Scientist: The target is an antitoxin Xre/MbcA/ParS-like toxin-binding domain-containing protein from Alcaligenaceae.

Target sequence: MSTTALLEEQRRVKEIARQIFGNEQKTTRWFTTPKERFGGRSPQQMSETTEGLQQVEQLLIALQEGYF

Starting nanobody, numbered sequentially: QVQLVESGGGLVQPGGSLRLSCAASGSDFSISVMGWYRQAPGKQRELVAHIRPGGGTNYADSVKGRFTISRDNAKNTVYLQMNSLKPEDTAVYYCNERWTYDIDTDRYLPGGIDSWGQGTQVTVSS

Folding the sequences together gives this model.
């Protein structure tokens, strides 16, 4: 994926999170909080690669659906 | 802990409408699956409807087609629009978390379901 395409996907995924969390403060806190499922990396750090960003989006979709 | 305040109840004739509101407050950054519940005198509290963070809904069979749950995540507020009210809808209505998302553990956990407020009374009678 090109750098421009990755940036576009990052923005799309962040917009999904904004819809879920309802404000920028909650969205930023989620993206910057390290997660055990990501080996101690935050969703923001994971989003720096195509594969990591796909994992972040999958987690957001699960949250949107209320899965455990 | 999230604090929940219900409002909008009252006395209404059969066939009437009411809109309930539930304002959530606190420092909780988690996303919750929110529910409206009701309890009539002498009966067990029952789930009326719930709404997920993304807006998906589920309803008890007794209220489908008549009640609508909605949410405004920016205002931390959940609503219950109640139309075509019947005497059997008479109850105290409560809002509570069914599940809450914990950012640190990435899990939905049981919400504040053991901590009920006073609720808001809905009475449907002629």
């Amino acid at each position: 994926m090109s750098t421009t395409a990755l940036l576009e996907e990052q923005r799309r995924v962040k917009e999904i999170a904004r819809q879920i969390f309802g404000n920028e403060q909650k969205t930023t806190r989620w993206f910057t909080t390290p997660k055990e499922r990501f080996g101690g990396r935050s969703p923001q750090q994971m989003s720096e690669t195509t594969e990591g960003l796909q994992q972040v989006e999958q987690l957001l979709i699960a949250l949107q659906e209320g899965y455990f | 802990q999230v604090q929940l305040v219900e409002s909008g109840g009252g006395l209404v004739q059969p066939g009437g409408s009411l809109r309930l509101s539930c304002a959530a407050s606190g420092s909780d950054f988690s996303i919750s699956v929110m529910g409206w519940y009701r309890q009539a005198p002498g009966k067990q509290r029952e789930l009326v409807a719930h709404i997920r963070p993304g807006g998906g809904t589920n309803y008890a069979d007794s209220v489908k087609g008549r009640f609508t749950i909605s949410r405004d995540n920016a205002k931390n507020t959940v609503y219950l629009q109640m139309n075509s009210l019947k005497p059997e809808d008479t109850a105290v209505y409560y809002c509570n978390e069914r599940w809450t998302y914990d950012i640190d553990t990435d899990r939905y956990l049981p919400g504040g379901i053991d901590s009920w407020g006073q609720g808001t009374q809905v009475t449907v009678s002629s």

Colleague: Every structure and outcome here is computed by a prediction model, not measured.

Scientist: The first step edits the binder with I31→V + R52→Y + G54→Y + Y101→E. On the target, I31 touches F21, R52 and G54 hydrogen-bond to the backbone at E65 and Q64, and Y101 hydrogen-bonds to W30 and rests against L63. True or false: predicted binding changes very little.

Colleague: False; it deteriorates, and the starting design remains the running best. The variant cannot be placed reliably. Burying a charge in place of Y101 could be costly, but no single edit can be blamed.

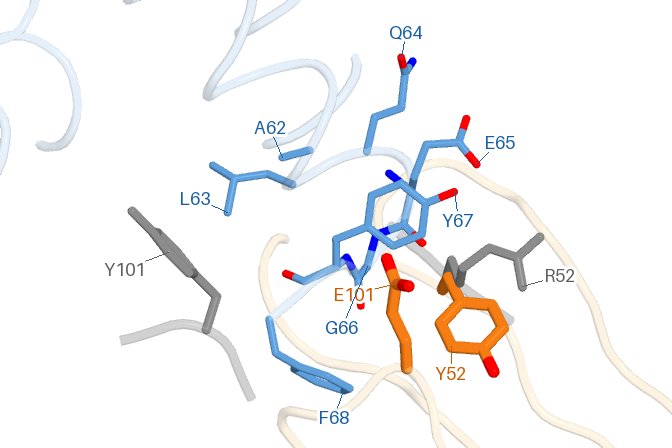
Y101→E and R52→Y laid onto the earlier pose near target L63 to F68, with old side chains gray, new ones orange and target residues blue. The close-ups each come from a single predicted structure, whose polar contacts are dashed; only those that persist from model to model count as bonds in the text.

Scientist: Binder S30, in CDR1, has no consistent target contact. What does S30→V do to predicted binding?

Colleague: It strengthens it, giving a new running best. V30 only grazes target K26, but binder F29 now meets K26, I31 reaches target L63, and framework N73 hydrogen-bonds to the target's Q19 backbone. The branched valine may help by positioning its loop.

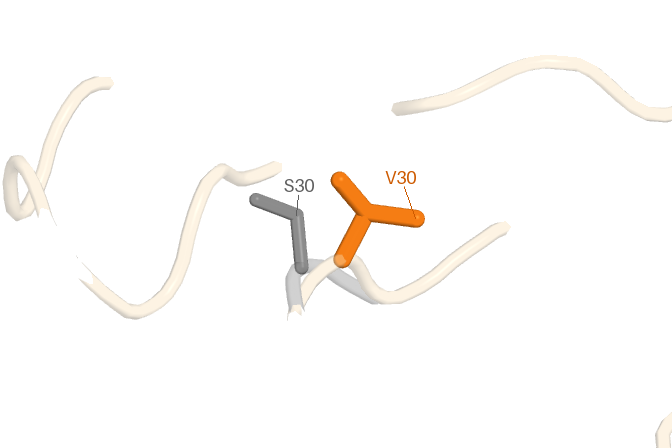
S30→V, with no target residue close enough to draw.

Scientist: Binder V33, also in CDR1, just brushes target G66. Would the V33→I variant be expected to bind weaker than the running best, or stronger?

Colleague: Probably neither; roughly equal, so the edit is set aside. I33 brushes G66 too, and its extra carbon apparently finds little to grip.

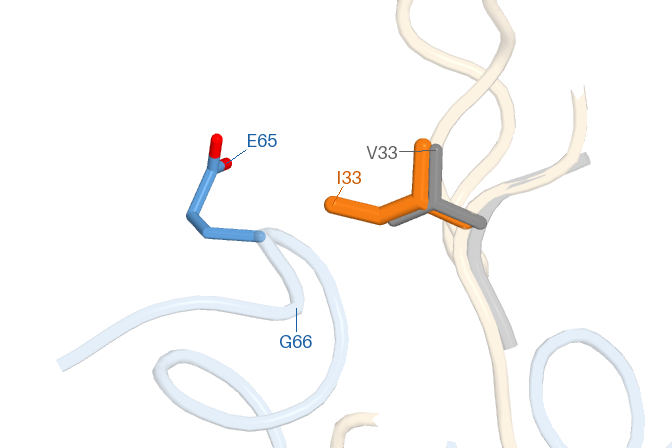
V33→I beside target E65 and G66.

Scientist: Binder S27, in CDR1, lightly touches target K26. True or false: compared with the running best, S27→L changes predicted binding very little.

Colleague: True, and the running best stays. L27 makes no lasting contact, and the pose shifts. Binder D28 gains a salt bridge to K26, and R52 and G54 gain hydrogen bonds to the target backbone. Meanwhile F29 loses target K26 and R29, and R52 stops lying against E65. The changes may cancel.

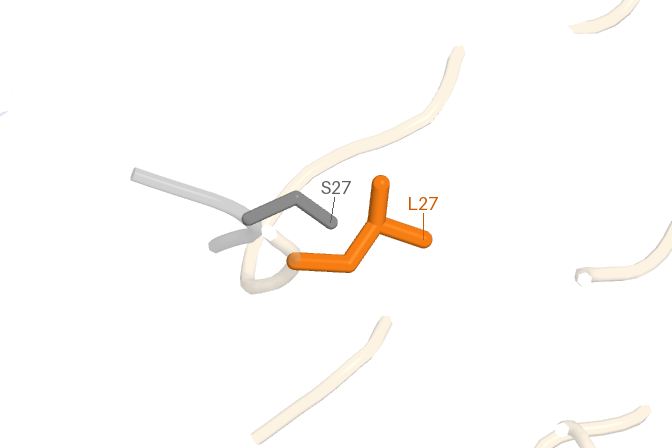
S27→L, with the old binder laid onto the new pose and no target residue close enough to draw.

Scientist: Next is V33→I + Y108→W + P110→G + I113→Y. Binder V33 skims target G66. In CDR3, Y108 hydrogen-bonds to target R37 and lies against R37, L63 and F68, P110 grazes F68, and I113 has no regular partner. What does this do to predicted binding?

Colleague: It strengthens it, and all four edits enter the running best. W108 nestles against target A62, L63 and Y67, and I33 reaches F68, while G110 and Y113 make no lasting contact. Tryptophan's broad ring plausibly suits that hydrophobic patch, but its contribution is not isolated. V33→I alone made little predicted difference.

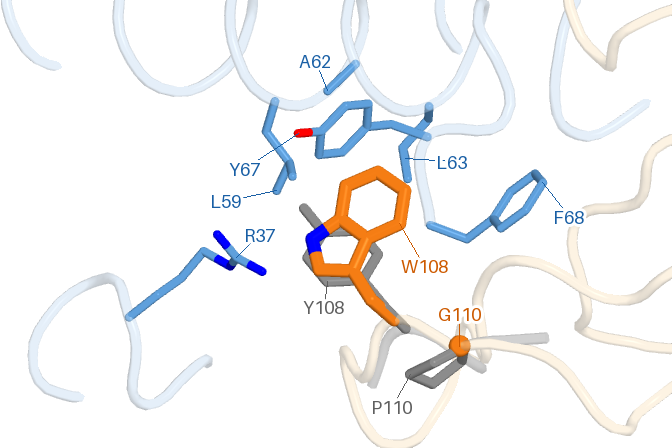
Y108→W and P110→G near target R37, L59, A62, L63, Y67 and F68.

Scientist: Binder R52, in CDR2, now lies against target E65 and forms a salt bridge with it. Would the R52→K variant be expected to bind weaker, or stronger?

Colleague: Much weaker, most likely, so arginine stays. K52 keeps both interactions, so the contacts don't explain the drop. Arginine's flat, multi-pronged head may fit in a way that lysine's single amine cannot.

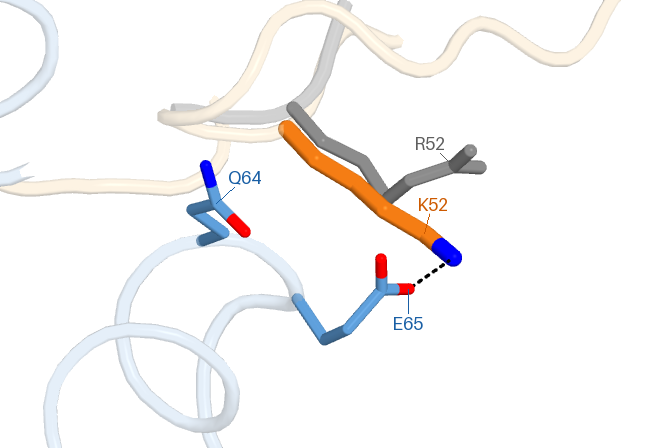
R52→K beside target Q64 and E65.

Scientist: Consider F29→L + R98→Q + Y101→D + I103→Y. Binder F29 touches target K26 and R29, and R98 has no regular partner. Y101 engages target W30 and L63, and I103 touches F21 and W30. True or false: predicted binding changes very little.

Colleague: False; it deteriorates sharply, and the edits are dropped. No dependable pose emerges. An acid again replaces Y101 beside hydrophobic target residues, which is suspicious, but the other edits could be responsible.

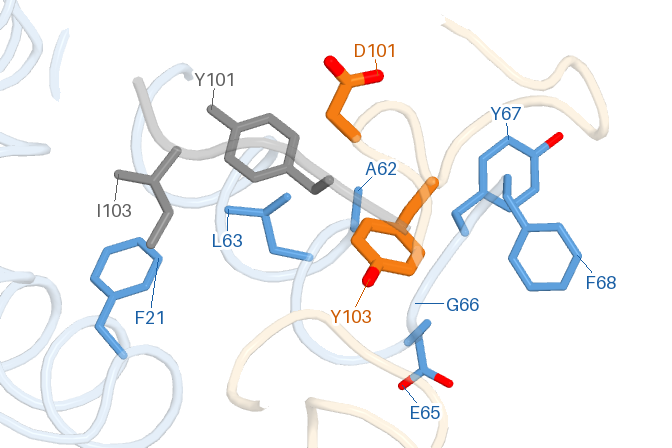
I103→Y and Y101→D laid onto the earlier pose near target F21, A62, L63 and E65 to F68.

Scientist: Binder P53, in CDR2, sits against target Q64 and G66. What does P53→A do to predicted binding?

Colleague: It weakens it greatly, so proline stays. A53 only skims target I20, L63 and Q64. Despite some new contacts elsewhere, binder I31 loses target I20, T100 loses G66 and F29 loses K26. Proline's rigid ring probably both fills this spot and holds the loop in shape.

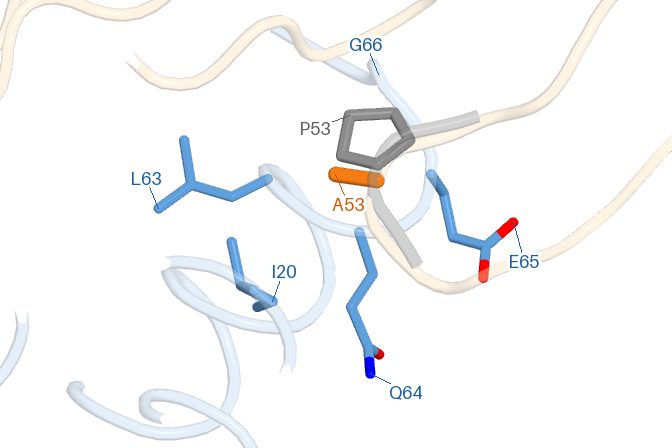
P53→A near target I20 and L63 to G66.

Scientist: Back to binder R52 and its salt bridge with target E65. Would the R52→S variant be expected to bind weaker, or stronger?

Colleague: Much weaker, most likely, and the running best is unchanged. S52 touches E65 and hydrogen-bonds to the target's Q64 backbone, but the salt bridge goes, and binder P53 and T100 lose target G66. Since lysine also fares badly, the position seems to need arginine's shape as well as its charge.

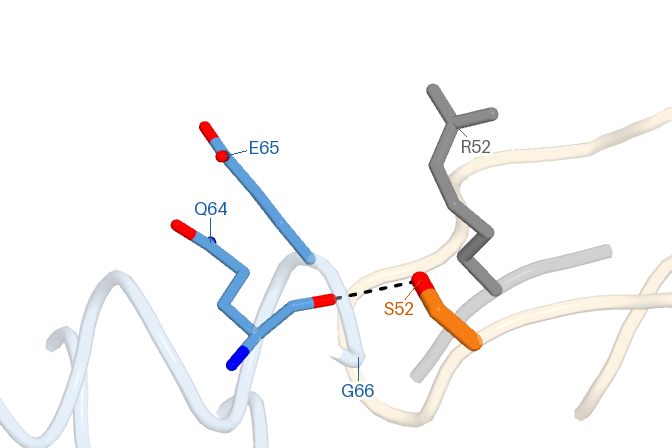
R52→S beside target Q64, E65 and G66.

Scientist: Now I103→W + D104→E + D106→L + L109→V, all in CDR3. I103 touches target F21 and W30, and D104 forms a salt bridge with target R29. D106 lies against target K35 and R37, pairing with R37's charge, while L109 has no regular partner. True or false: predicted binding changes very little.

Colleague: False; it deteriorates badly, and nothing is kept. The model finds no convincing placement. Leucine cannot replace D106's salt bridge, and tryptophan may crowd position 103, but these effects can't be separated.

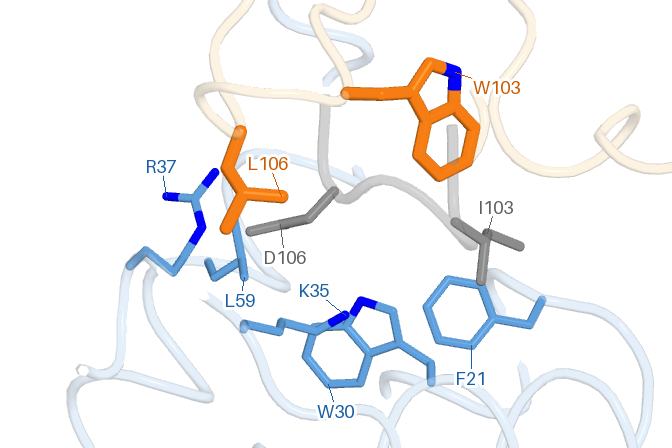
I103→W and D106→L laid onto the earlier pose near target F21, W30, K35, R37 and L59.

Scientist: Binder I103 rests against the target's aromatic F21 and W30. What does I103→L alone do to predicted binding?

Colleague: It strengthens it, and this becomes the running best. L103 keeps only F21. Binder D28 gains a backbone hydrogen bond to target K26, which F29 no longer touches. The contacts don't clearly explain the gain; leucine may fit better because it branches farther from the backbone.

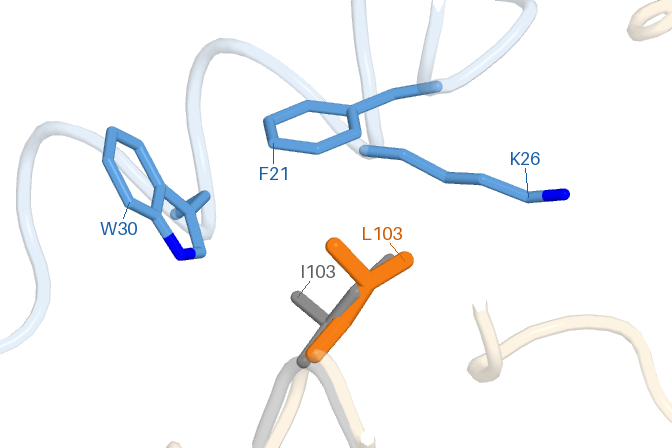
I103→L near target F21, K26 and W30.

Scientist: Binder D114, in CDR3, has no consistent target contact. Would the D114→Y variant be expected to bind weaker, or stronger?

Colleague: Probably neither; about equal, so aspartate stays. Y114 finds no partner either, which may explain the tolerance. Binder R98 and T100 pick up target F68 without clear benefit.

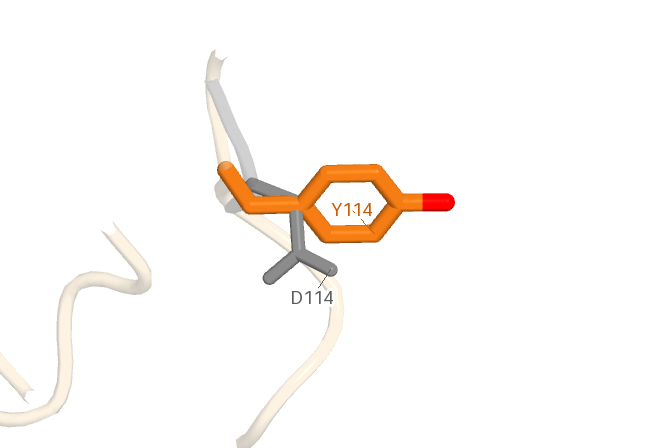
D114→Y, with no target residue close enough to draw.

Scientist: Binder L103 touches target F21. True or false: compared with the running best, L103→F changes predicted binding very little.

Colleague: False; it deteriorates sharply, so leucine stays. F103 reaches target F21, K26 and W30, but binder P53 loses target Q64 and G66, and T100 loses G66. The larger ring may gain its local contacts by disturbing the fit elsewhere.

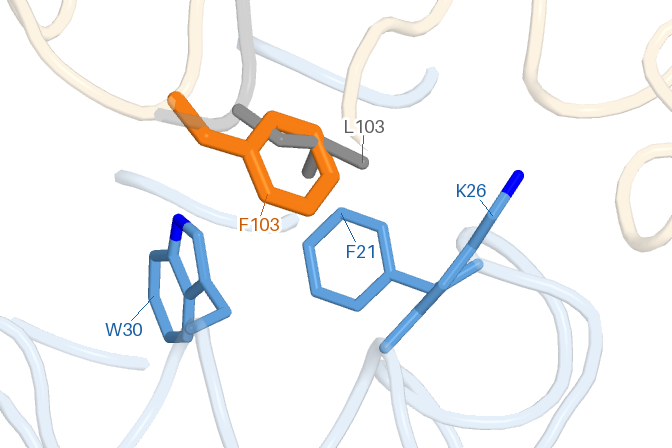
L103→F near target F21, K26 and W30.

Scientist: Binder R98, near the start of CDR3, has no regular partner on the target. What does R98→E do to predicted binding?

Colleague: It weakens it greatly, and the edit is dropped. E98 has no partner either. Binder P53 and T100 lose target G66, W108 trades A62 for G66, and L103 gains a backbone hydrogen bond to K35. Reversing the charge may reshape CDR3, an indirect effect.

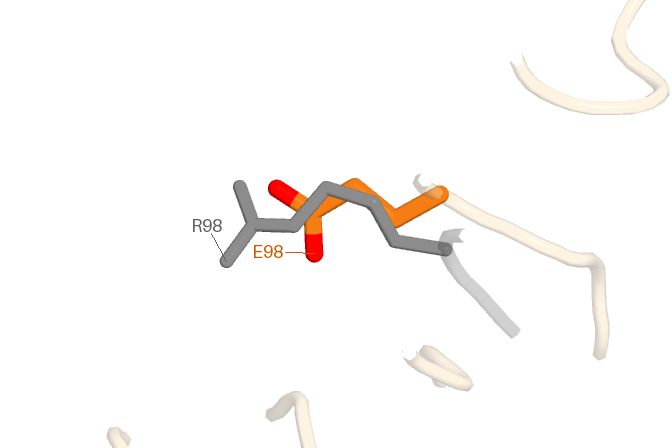
R98→E, with no target residue close enough to draw.

Scientist: Its neighbor W99 also lacks a consistent target contact in the running best. Would the W99→D variant be expected to bind weaker, or stronger?

Colleague: Much weaker, most likely, so tryptophan stays. D99 does touch target F68, a poor partner for a charge, while binder T100 loses G66 and W108 loses A62. The large ring may be bracing CDR3.

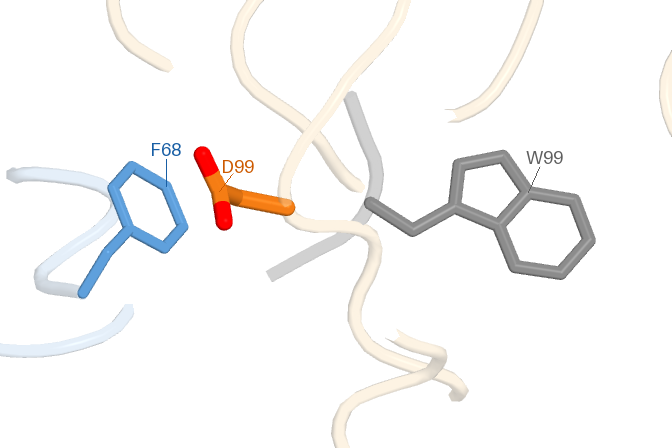
W99→D near target F68, with the old binder laid onto the new pose.

Scientist: Take F29→M + P53→G + T100→S + L103→F. Binder F29 touches target R29, P53 meets Q64 and G66, T100 meets G66, and L103 meets F21. True or false: predicted binding changes very little.

Colleague: False; it deteriorates greatly, and the running best stands. The pose is too uncertain to read contacts from. L103→F already fares badly alone, and glycine removes the proline ring, as alanine did, but each edit's share is unknown.

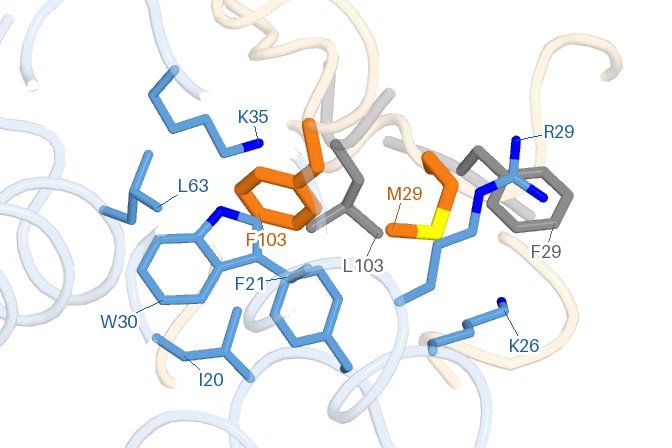
L103→F and F29→M near target I20, F21, K26, R29, W30, K35 and L63.

Scientist: Which design comes out best overall?

Colleague: The one carrying S30→V + V33→I + I103→L + Y108→W + P110→G + I113→Y. It is predicted to bind far better than the start, with moderate confidence in the modelled interface.

Final sequence: QVQLVESGGGLVQPGGSLRLSCAASGSDFVISIMGWYRQAPGKQRELVAHIRPGGGTNYADSVKGRFTISRDNAKNTVYLQMNSLKPEDTAVYYCNERWTYDLDTDRWLGGGYDSWGQGTQVTVSS

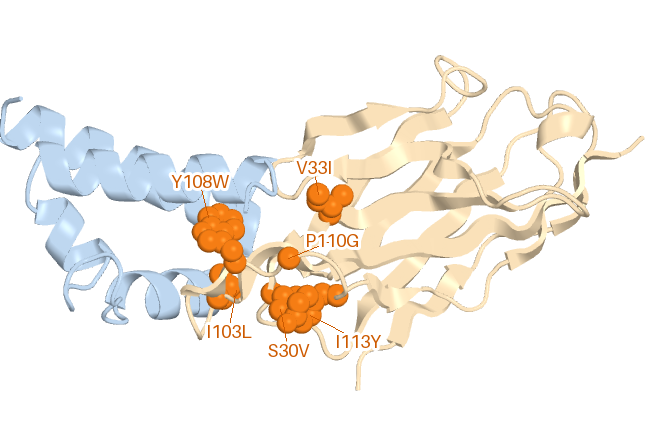
The whole final complex, with the target pale blue, the binder pale orange and side chains that differ from the start as orange spheres.

Scientist: So what does this target want from a binder?

Colleague: The predictions favor well-fitted hydrophobic side chains with charged partners nearby. Binder I31 covers target I20 and F21, L103 meets F21, Y101 engages W30 and L63, and W108 spans L59, A62, L63, Y67 and F68. Binder R52 pairs with target E65, and D104 and D106 with target R29 and R37. Binder P53, G54 and T100 sit against the target's Q64 to G66 stretch, while framework N73 hydrogen-bonds to its backbone at Q19 and I20.

Single edits give the firmest support to valine at binder position 30, arginine at 52, proline at 53 and leucine at 103; the other preferences are less certain. The predictions argue against a bulky ring at 103, acids at 98 or 99, and possibly acids at 101. They also caution against changes that pull P53 and T100 away from target G66, even when new contacts appear elsewhere.